The target is catechol-2,3-dioxygenase.

Target sequence: MTTDIHPEARIGHVHLKVADLDRAIGFYSGVLGFPVQQRWGARAAFLGAGGYHHHIALNTWDSLGATPAPKGHTGLYHAAILYPDRAQLADALRRVLAVDLSLDGAADHGVSEALYLRDPDGNGIELYRDRPPEDWPRDPDGQLAMTNSPLDLDALLAEAP

Starting nanobody (VHH), numbered sequentially along the chain: QLQLVETGGGLVKPGGSLRLSCVVSGFPILIYGMAWVRQAPGKELEWVSTIRSLEGKTYYEDSVRGRFTISTDNAKNTLYLQMSSLKPEDTAVYYCARFSRWILRSGIDAGPWGQGTQVTVSS

Backbone model:
Amino acid sequence: MTTDIHPEARIGHVHLKVADLDRAIGFYSGVLGFPVQQRWGARAAFLGAGGYHHHIALNTWDSLGATPAPKGHTGLYHAAILYPDRAQLADALRRVLAVDLSLDGAADHGVSEALYLRDPDGNGIELYRDRPPEDWPRDPDGQLAMTNSPLDLDALLAEAP
Amino acid sequence: QLQLVETGGGLVKPGGSLRLSCVVSGFPILIYGMAWVRQAPGKELEWVSTIRSLEGKTYYEDSVRGRFTISTDNAKNTLYLQMSSLKPEDTAVYYCARFSRWILRSGIDAGPWGQGTQVTVSS
């Protein structure tokens, strides 16, 4: 018997309530490229990369025409989408820029590179890639030394396929 | 193939109204910023209005604010410009286009372009 969760357990998907289903699909599928795996009428959709049944689920069951949650309330801070390498993160950046979406920020953490933005309903989205562990920054004592430096977007964008 | 077709222009008296339409083929207007621009005889292109459907935001040049309304019907992939309180200085050929601020700084290819639709405001 173990007290810890199974080491292979993962967050499988995020399910978001949104104000406008087609607009949300426009962002997650149209911009970011998640294929639509299934729709449930006009009120829900299930999106998944690589043939998976869904990584992102969207519905308007209780939120049709609603406004984003105001600041100063609890909720989801970010959902983070992990890309396999720098080239695929660069492709994600290219897609975001092509439709003139604004970033909240972009950072080099040493262990990773991250882009921060909002979906059309105000949900925080992080797009990121990890560096290989052998490239992670460490201090002289061998401790992980994550950073928070500006990310050079032109350099990143140049690596898009 | 990408195609934009503007319609709805015509001759109208000052104070009148027109509704311009732009039917778009080849890309979804829901995810791209869309704009109306116009060119009066002998003048350069002038930006009129922009809509960003993913952000739910609209923007207007100062001289048309309060008189023109930009909108979309995403199911028909159609952009509209409702014009009211028209003035002789609104006389121009009107075009619709995709819009991206990130590309503008480098001399963007704003195309494709349609043939435009003539609006003439005259007594």

All structures and changes in binding described here are computed predictions, not measurements.

The first design changes binder leucine 30 to tyrosine in CDR1 and serine 100 to lysine in CDR3. Leu30 grazes the target's helical residues Asp22, Arg23 and Gly26, while Ser100 lightly contacts target Leu97, Ala98 and Asp100. The modelled interface deteriorates relative to the starting nanobody, which remains the current lead. The variant cannot be placed reliably on the target. Both new side chains are larger and may be hard to accommodate, but their effects cannot be separated.

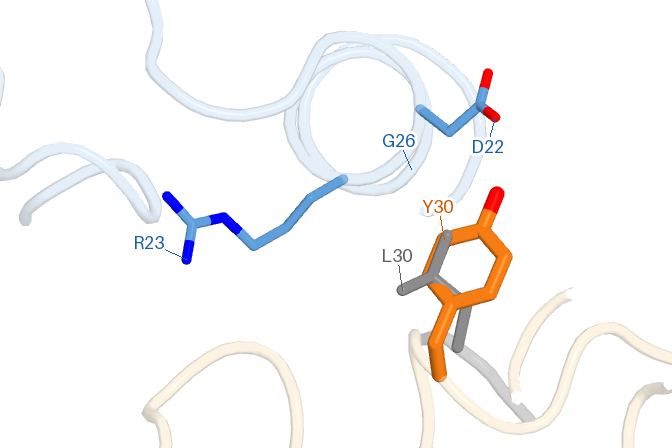
Leucine 30 to tyrosine, with the old side chain in gray, the new one in orange, and target Asp22, Arg23 and Gly26 in blue. Only one of the repeated predictions is pictured each time, with dashes for its possible hydrogen bonds; only those that persist from model to model count as bonds in the text.

Isoleucine 31 to leucine alters a CDR1 residue that rests against target Gly26, Gly30 and Val99. With this substitution the modelled interface deteriorates, and no dependable pose emerges. Glycines leave a helix surface open to close packing, and isoleucine, which branches nearer the backbone, may fit that surface better than its equally hydrophobic isomer.

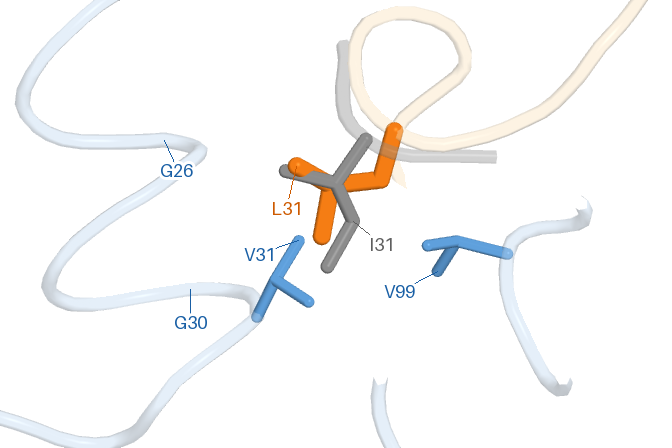
Isoleucine 31 to leucine, beside target Gly26, Gly30, Val31 and Val99.

In CDR3, serine 100 to methionine is paired with arginine 101 to isoleucine. Binder Ser100 makes only glancing contact, whereas Arg101 holds target Asp100 through a salt bridge, packing and a hydrogen bond from its own backbone. The pair causes the modelled interface to deteriorate and leaves the binder's position uncertain. Losing the salt bridge is a plausible cause, though the methionine may contribute.

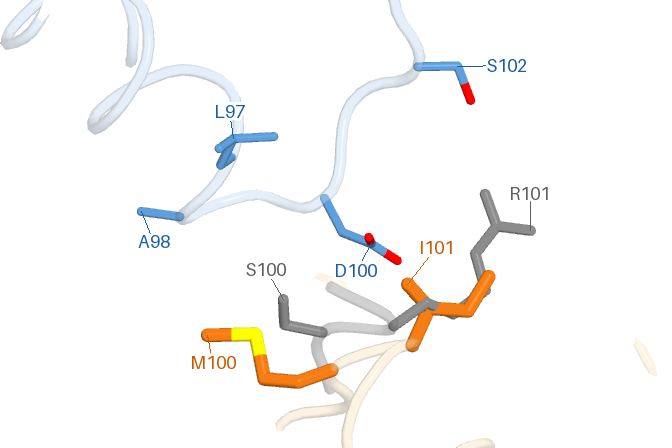
Arginine 101 to isoleucine and serine 100 to methionine, with target Leu97, Ala98, Asp100 and Ser102.

A CDR2 design combines leucine 54 to tyrosine with glutamate 55 to aspartate. Binder Leu54 skims target Arg23, Phe27, Val31, Leu101 and Pro120, and Glu55 just reaches target Asp100 and Ser102. Against the current lead, the modelled interface deteriorates. The new contacts cannot be assigned, but the ring may be too bulky or the shorter acid poorly placed.

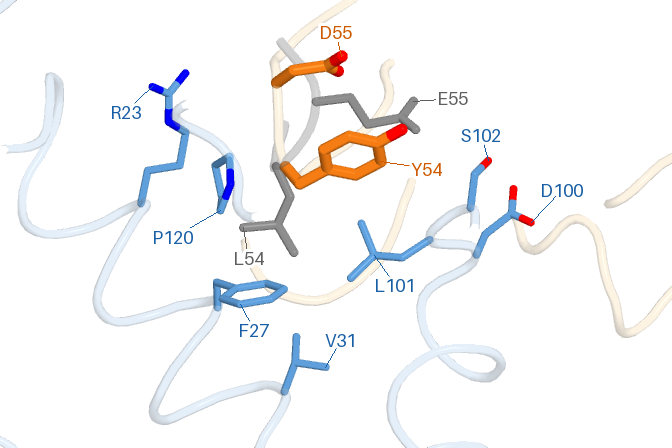
Leucine 54 to tyrosine and glutamate 55 to aspartate, overlaid on the current lead's pose near target Arg23, Phe27, Asp100, Ser102 and Pro120.

Serine 100 to isoleucine and arginine 101 to glutamine replace the binder's light contact near target Leu97 and its salt bridge to target Asp100. Here the modelled interface deteriorates, with no trustworthy pose. Glutamine can form hydrogen bonds but has no charge, so polarity alone may be insufficient, although the branched isoleucine could also be responsible.

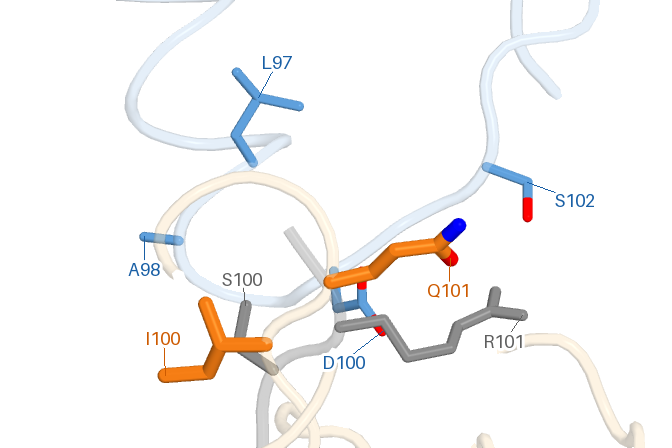
Arginine 101 to glutamine and serine 100 to isoleucine, near target Leu97, Ala98, Asp100 and Ser102.

The same binder positions, both facing target Asp100, next take serine 100 to aspartate and arginine 101 to tyrosine. The result is a deterioration of the modelled interface, and the binding geometry is unresolved. Removing a positive charge while adding a negative one beside the target's carboxylate probably introduces repulsion.

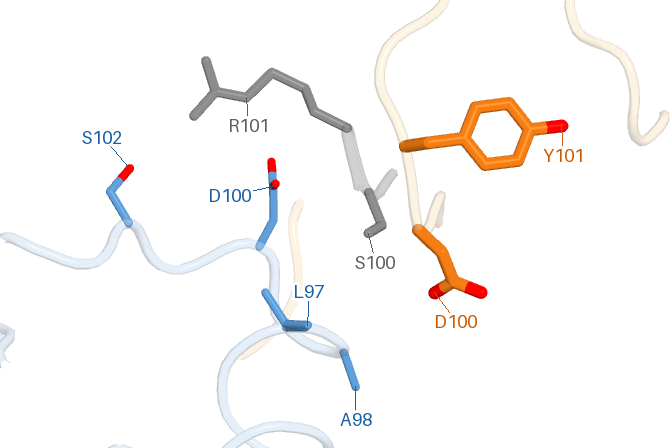
Arginine 101 to tyrosine and serine 100 to aspartate, superimposed on the current lead's pose with target Leu97, Ala98, Asp100 and Ser102.

Leucine 54 to tryptophan acts alone on the CDR2 residue lying loosely by target Arg23, Phe27, Val31, Leu101 and Pro120. The modelled interface deteriorates, and the binder finds no convincing placement. Although these neighbours are mostly hydrophobic, they may leave too little room for a rigid indole ring.

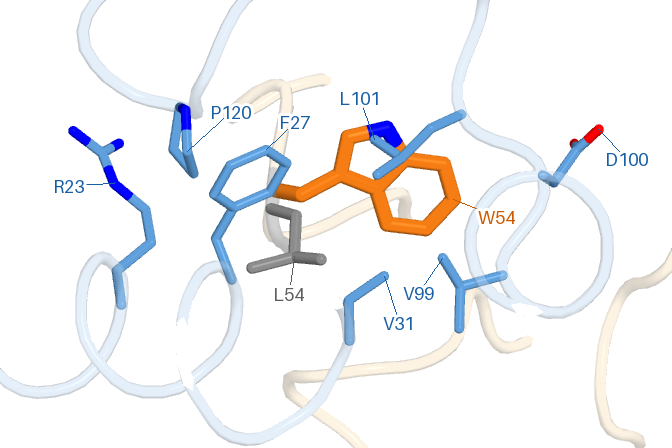
Leucine 54 to tryptophan, overlaid on the current lead's pose among target Arg23, Phe27, Val31, Leu101 and Pro120.

In CDR1, tyrosine 32 to leucine replaces a ring that lies against target Val99. This makes the modelled interface deteriorate. There is no reliable pose to inspect, but leucine may cover the valine less well than a broad aromatic face does.

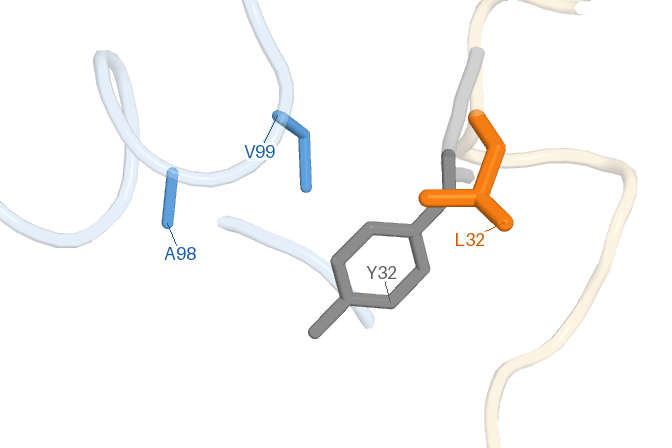
Tyrosine 32 to leucine, next to target Ala98 and Val99.

Arginine 52 to asparagine changes a CDR2 residue that packs against target Asp100 and forms a salt bridge with it. The modelled interface improves, and this design becomes the current lead. Asn52 hydrogen-bonds to the backbone of target Val99 and Asp100. Binder Phe99 and Ser100 now pack against target Asp100, and binder Arg101 gains a hydrogen bond to target Ser102. The smaller amide may let CDR3 settle closer, outweighing the lost salt bridge.

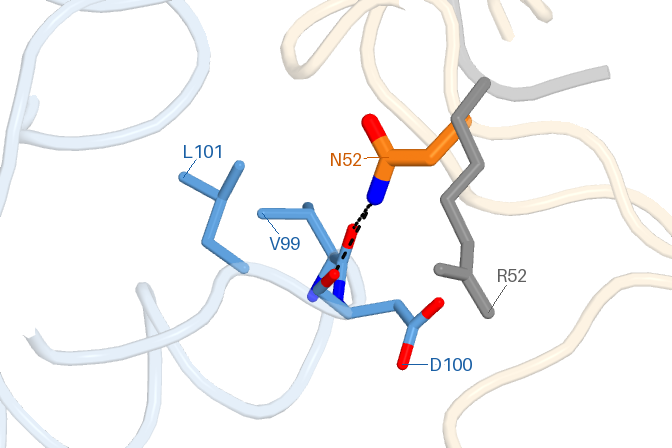
Arginine 52 to asparagine, with target Val99, Asp100 and Leu101.

With Asn52 in place, glutamate 55 to methionine accompanies tryptophan 102 to tyrosine in CDR3. In the current lead, binder Glu55 touches target Leu101 and hydrogen-bonds to the backbone and side chain of target Ser102. Binder Trp102 lies against target Leu97 and hydrogen-bonds to the backbone of target Leu101. Together the substitutions improve the modelled interface, and both are carried forward. Met55 nestles against target Leu101, Asp119 and Pro120, Tyr102 meets target Leu97 and Asp100, and binder Leu54 gains packing with target Arg23. Broader packing seems to compensate for the lost hydrogen bonds, but neither substitution can be credited alone.

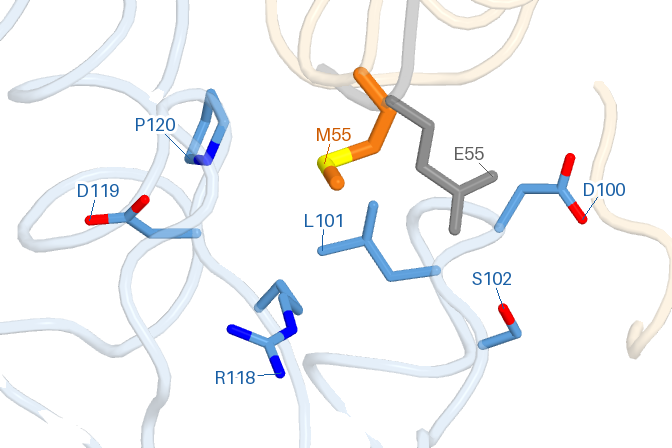
Glutamate 55 to methionine, among target Leu101, Ser102, Asp119 and Pro120.

Asparagine 52 to glutamine lengthens the binder amide that bonds to the backbone of target Val99 and Asp100. An improvement in the modelled interface makes this the current lead. Gln52 keeps the bond to Val99 and packs against target Asp100 and Leu101, while binder Gly33 gains a backbone-to-backbone hydrogen bond with target Val99. The extra methylene probably adds packing while keeping the amide within bonding reach.

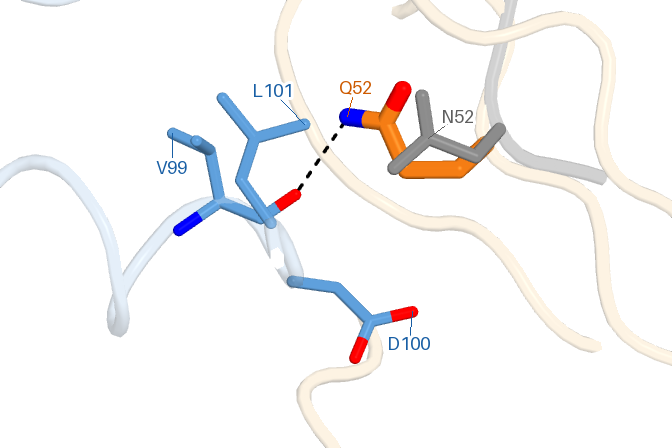
Asparagine 52 to glutamine, beside target Val99, Asp100 and Leu101.

The next design combines isoleucine 31 to threonine with serine 100 to isoleucine. Binder Ile31 covers target Gly26, Gly30 and Val99, and Ser100 by now hydrogen-bonds to the backbone of target Leu97 and contacts target Asp100. The modelled interface deteriorates sharply, leaving no credible pose. Threonine offers less hydrophobic surface and isoleucine lacks serine's hydroxyl, so either or both may be responsible.

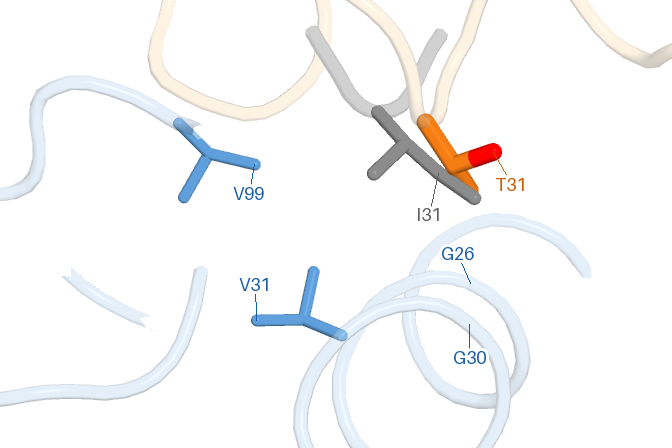
Isoleucine 31 to threonine, with target Gly26, Gly30, Val31 and Val99.

Glutamine 52 to phenylalanine puts a ring where the binder's amide bonds to the target's Val99 backbone and the side chain touches Asp100 and Leu101. A large deterioration of the modelled interface follows. Phe52 packs against target Val99 and Asp100, but the binder shifts. Its Leu54 and Met55 now meet target Val99 and its Lys57 bonds to the backbone of target Asp100, while its Ile31, Tyr32 and Gly33 lose their hold on Val99. A bulky ring unable to make the amide's hydrogen bond appears to pull CDR1 out of register.

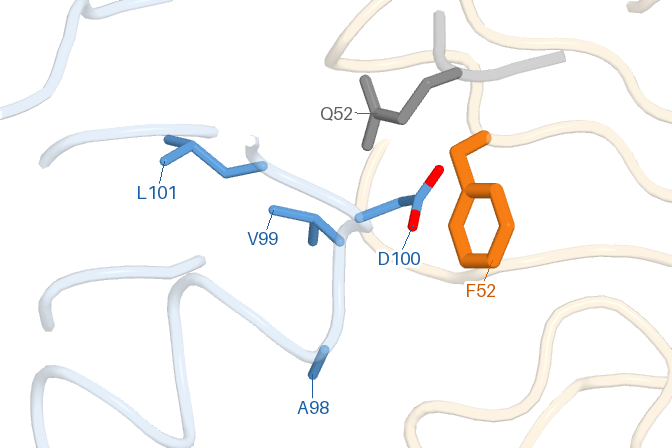
Glutamine 52 to phenylalanine, near target Ala98, Val99, Asp100 and Leu101.

Another design joins glutamine 52 to phenylalanine with leucine 54 to alanine. In the current lead, Gln52 engages target Val99, Asp100 and Leu101, and Leu54 sits against target Arg23, Gly26 and Pro120. The modelled interface deteriorates severely, and the pose is undetermined. Shrinking residue 54 does not rescue the phenylalanine and may remove useful packing.

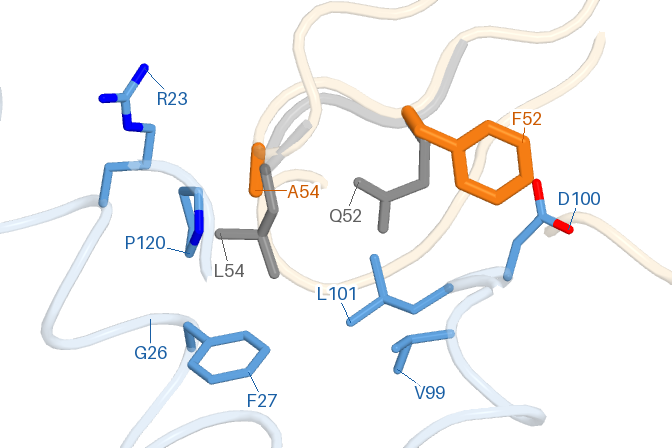
Leucine 54 to alanine and glutamine 52 to phenylalanine, superimposed on the current lead's pose with target Arg23, Gly26, Val99, Asp100 and Pro120.

Glycine 33 to serine adds a side chain where the CDR1 backbone hydrogen-bonds to that of target Val99. The modelled interface is essentially unchanged, so the current lead keeps glycine. Ser33 instead touches and hydrogen-bonds to target Asp100, and binder Ile31 and Tyr32 gain packing with target Val31 and Ala98, respectively. Binder Gln52 loses its packing with target Asp100, as does binder Tyr102 with target Ser102. The gains and losses apparently cancel.

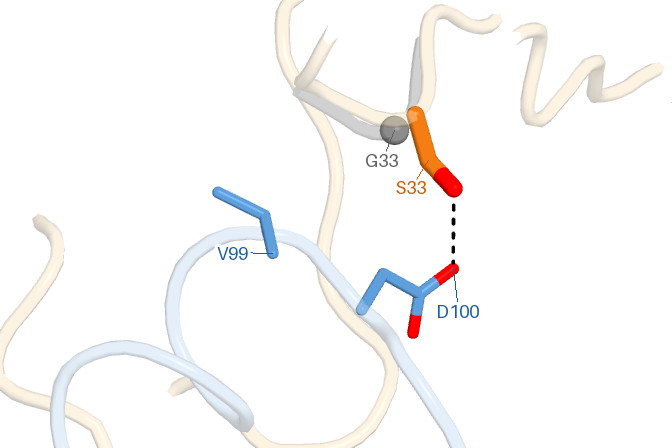
Glycine 33 to serine, beside target Val99 and Asp100.

The best design overall carries arginine 52 to glutamine, glutamate 55 to methionine and tryptophan 102 to tyrosine. Its modelled interface is greatly improved over the start and is predicted with confidence.

Final sequence: QLQLVETGGGLVKPGGSLRLSCVVSGFPILIYGMAWVRQAPGKELEWVSTIQSLMGKTYYEDSVRGRFTISTDNAKNTLYLQMSSLKPEDTAVYYCARFSRYILRSGIDAGPWGQGTQVTVSS

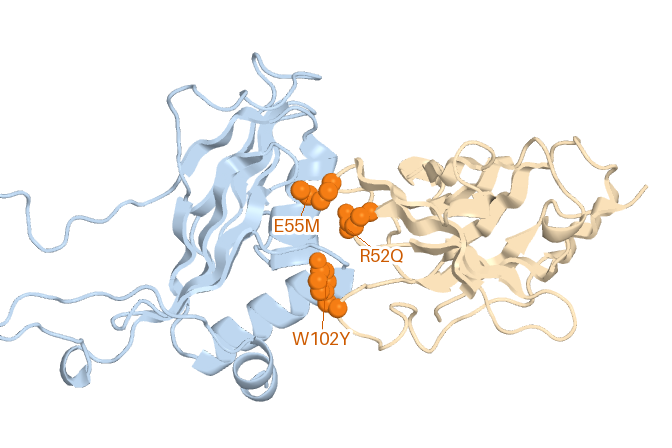
The whole final complex, with the target in pale blue, the binder in pale orange and the side chains that differ from the start as orange spheres.

The predictions favor a binder that grips the target from Leu97 to Ser102 and covers the neighbouring helix around Gly26. At binder position 52 they prefer a neutral amide that reaches the target backbone, with glutamine ahead of asparagine. In CDR1, Ile31 and Tyr32 supply branched and aromatic packing around target Val99, and position 33 accepts glycine or serine. In CDR2, aliphatic Leu54 and Met55 reach target Pro120, though Met55 is supported only jointly with Tyr102. In CDR3, small polar Ser100 and positive Arg101 join Phe99 and Tyr102 around target Asp100, while Ile103 covers target Leu97 and Ala98. The predictions disfavor phenylalanine at binder position 52, large rings at 54, leucine at 31 or 32, and replacing Ser100 and Arg101 together.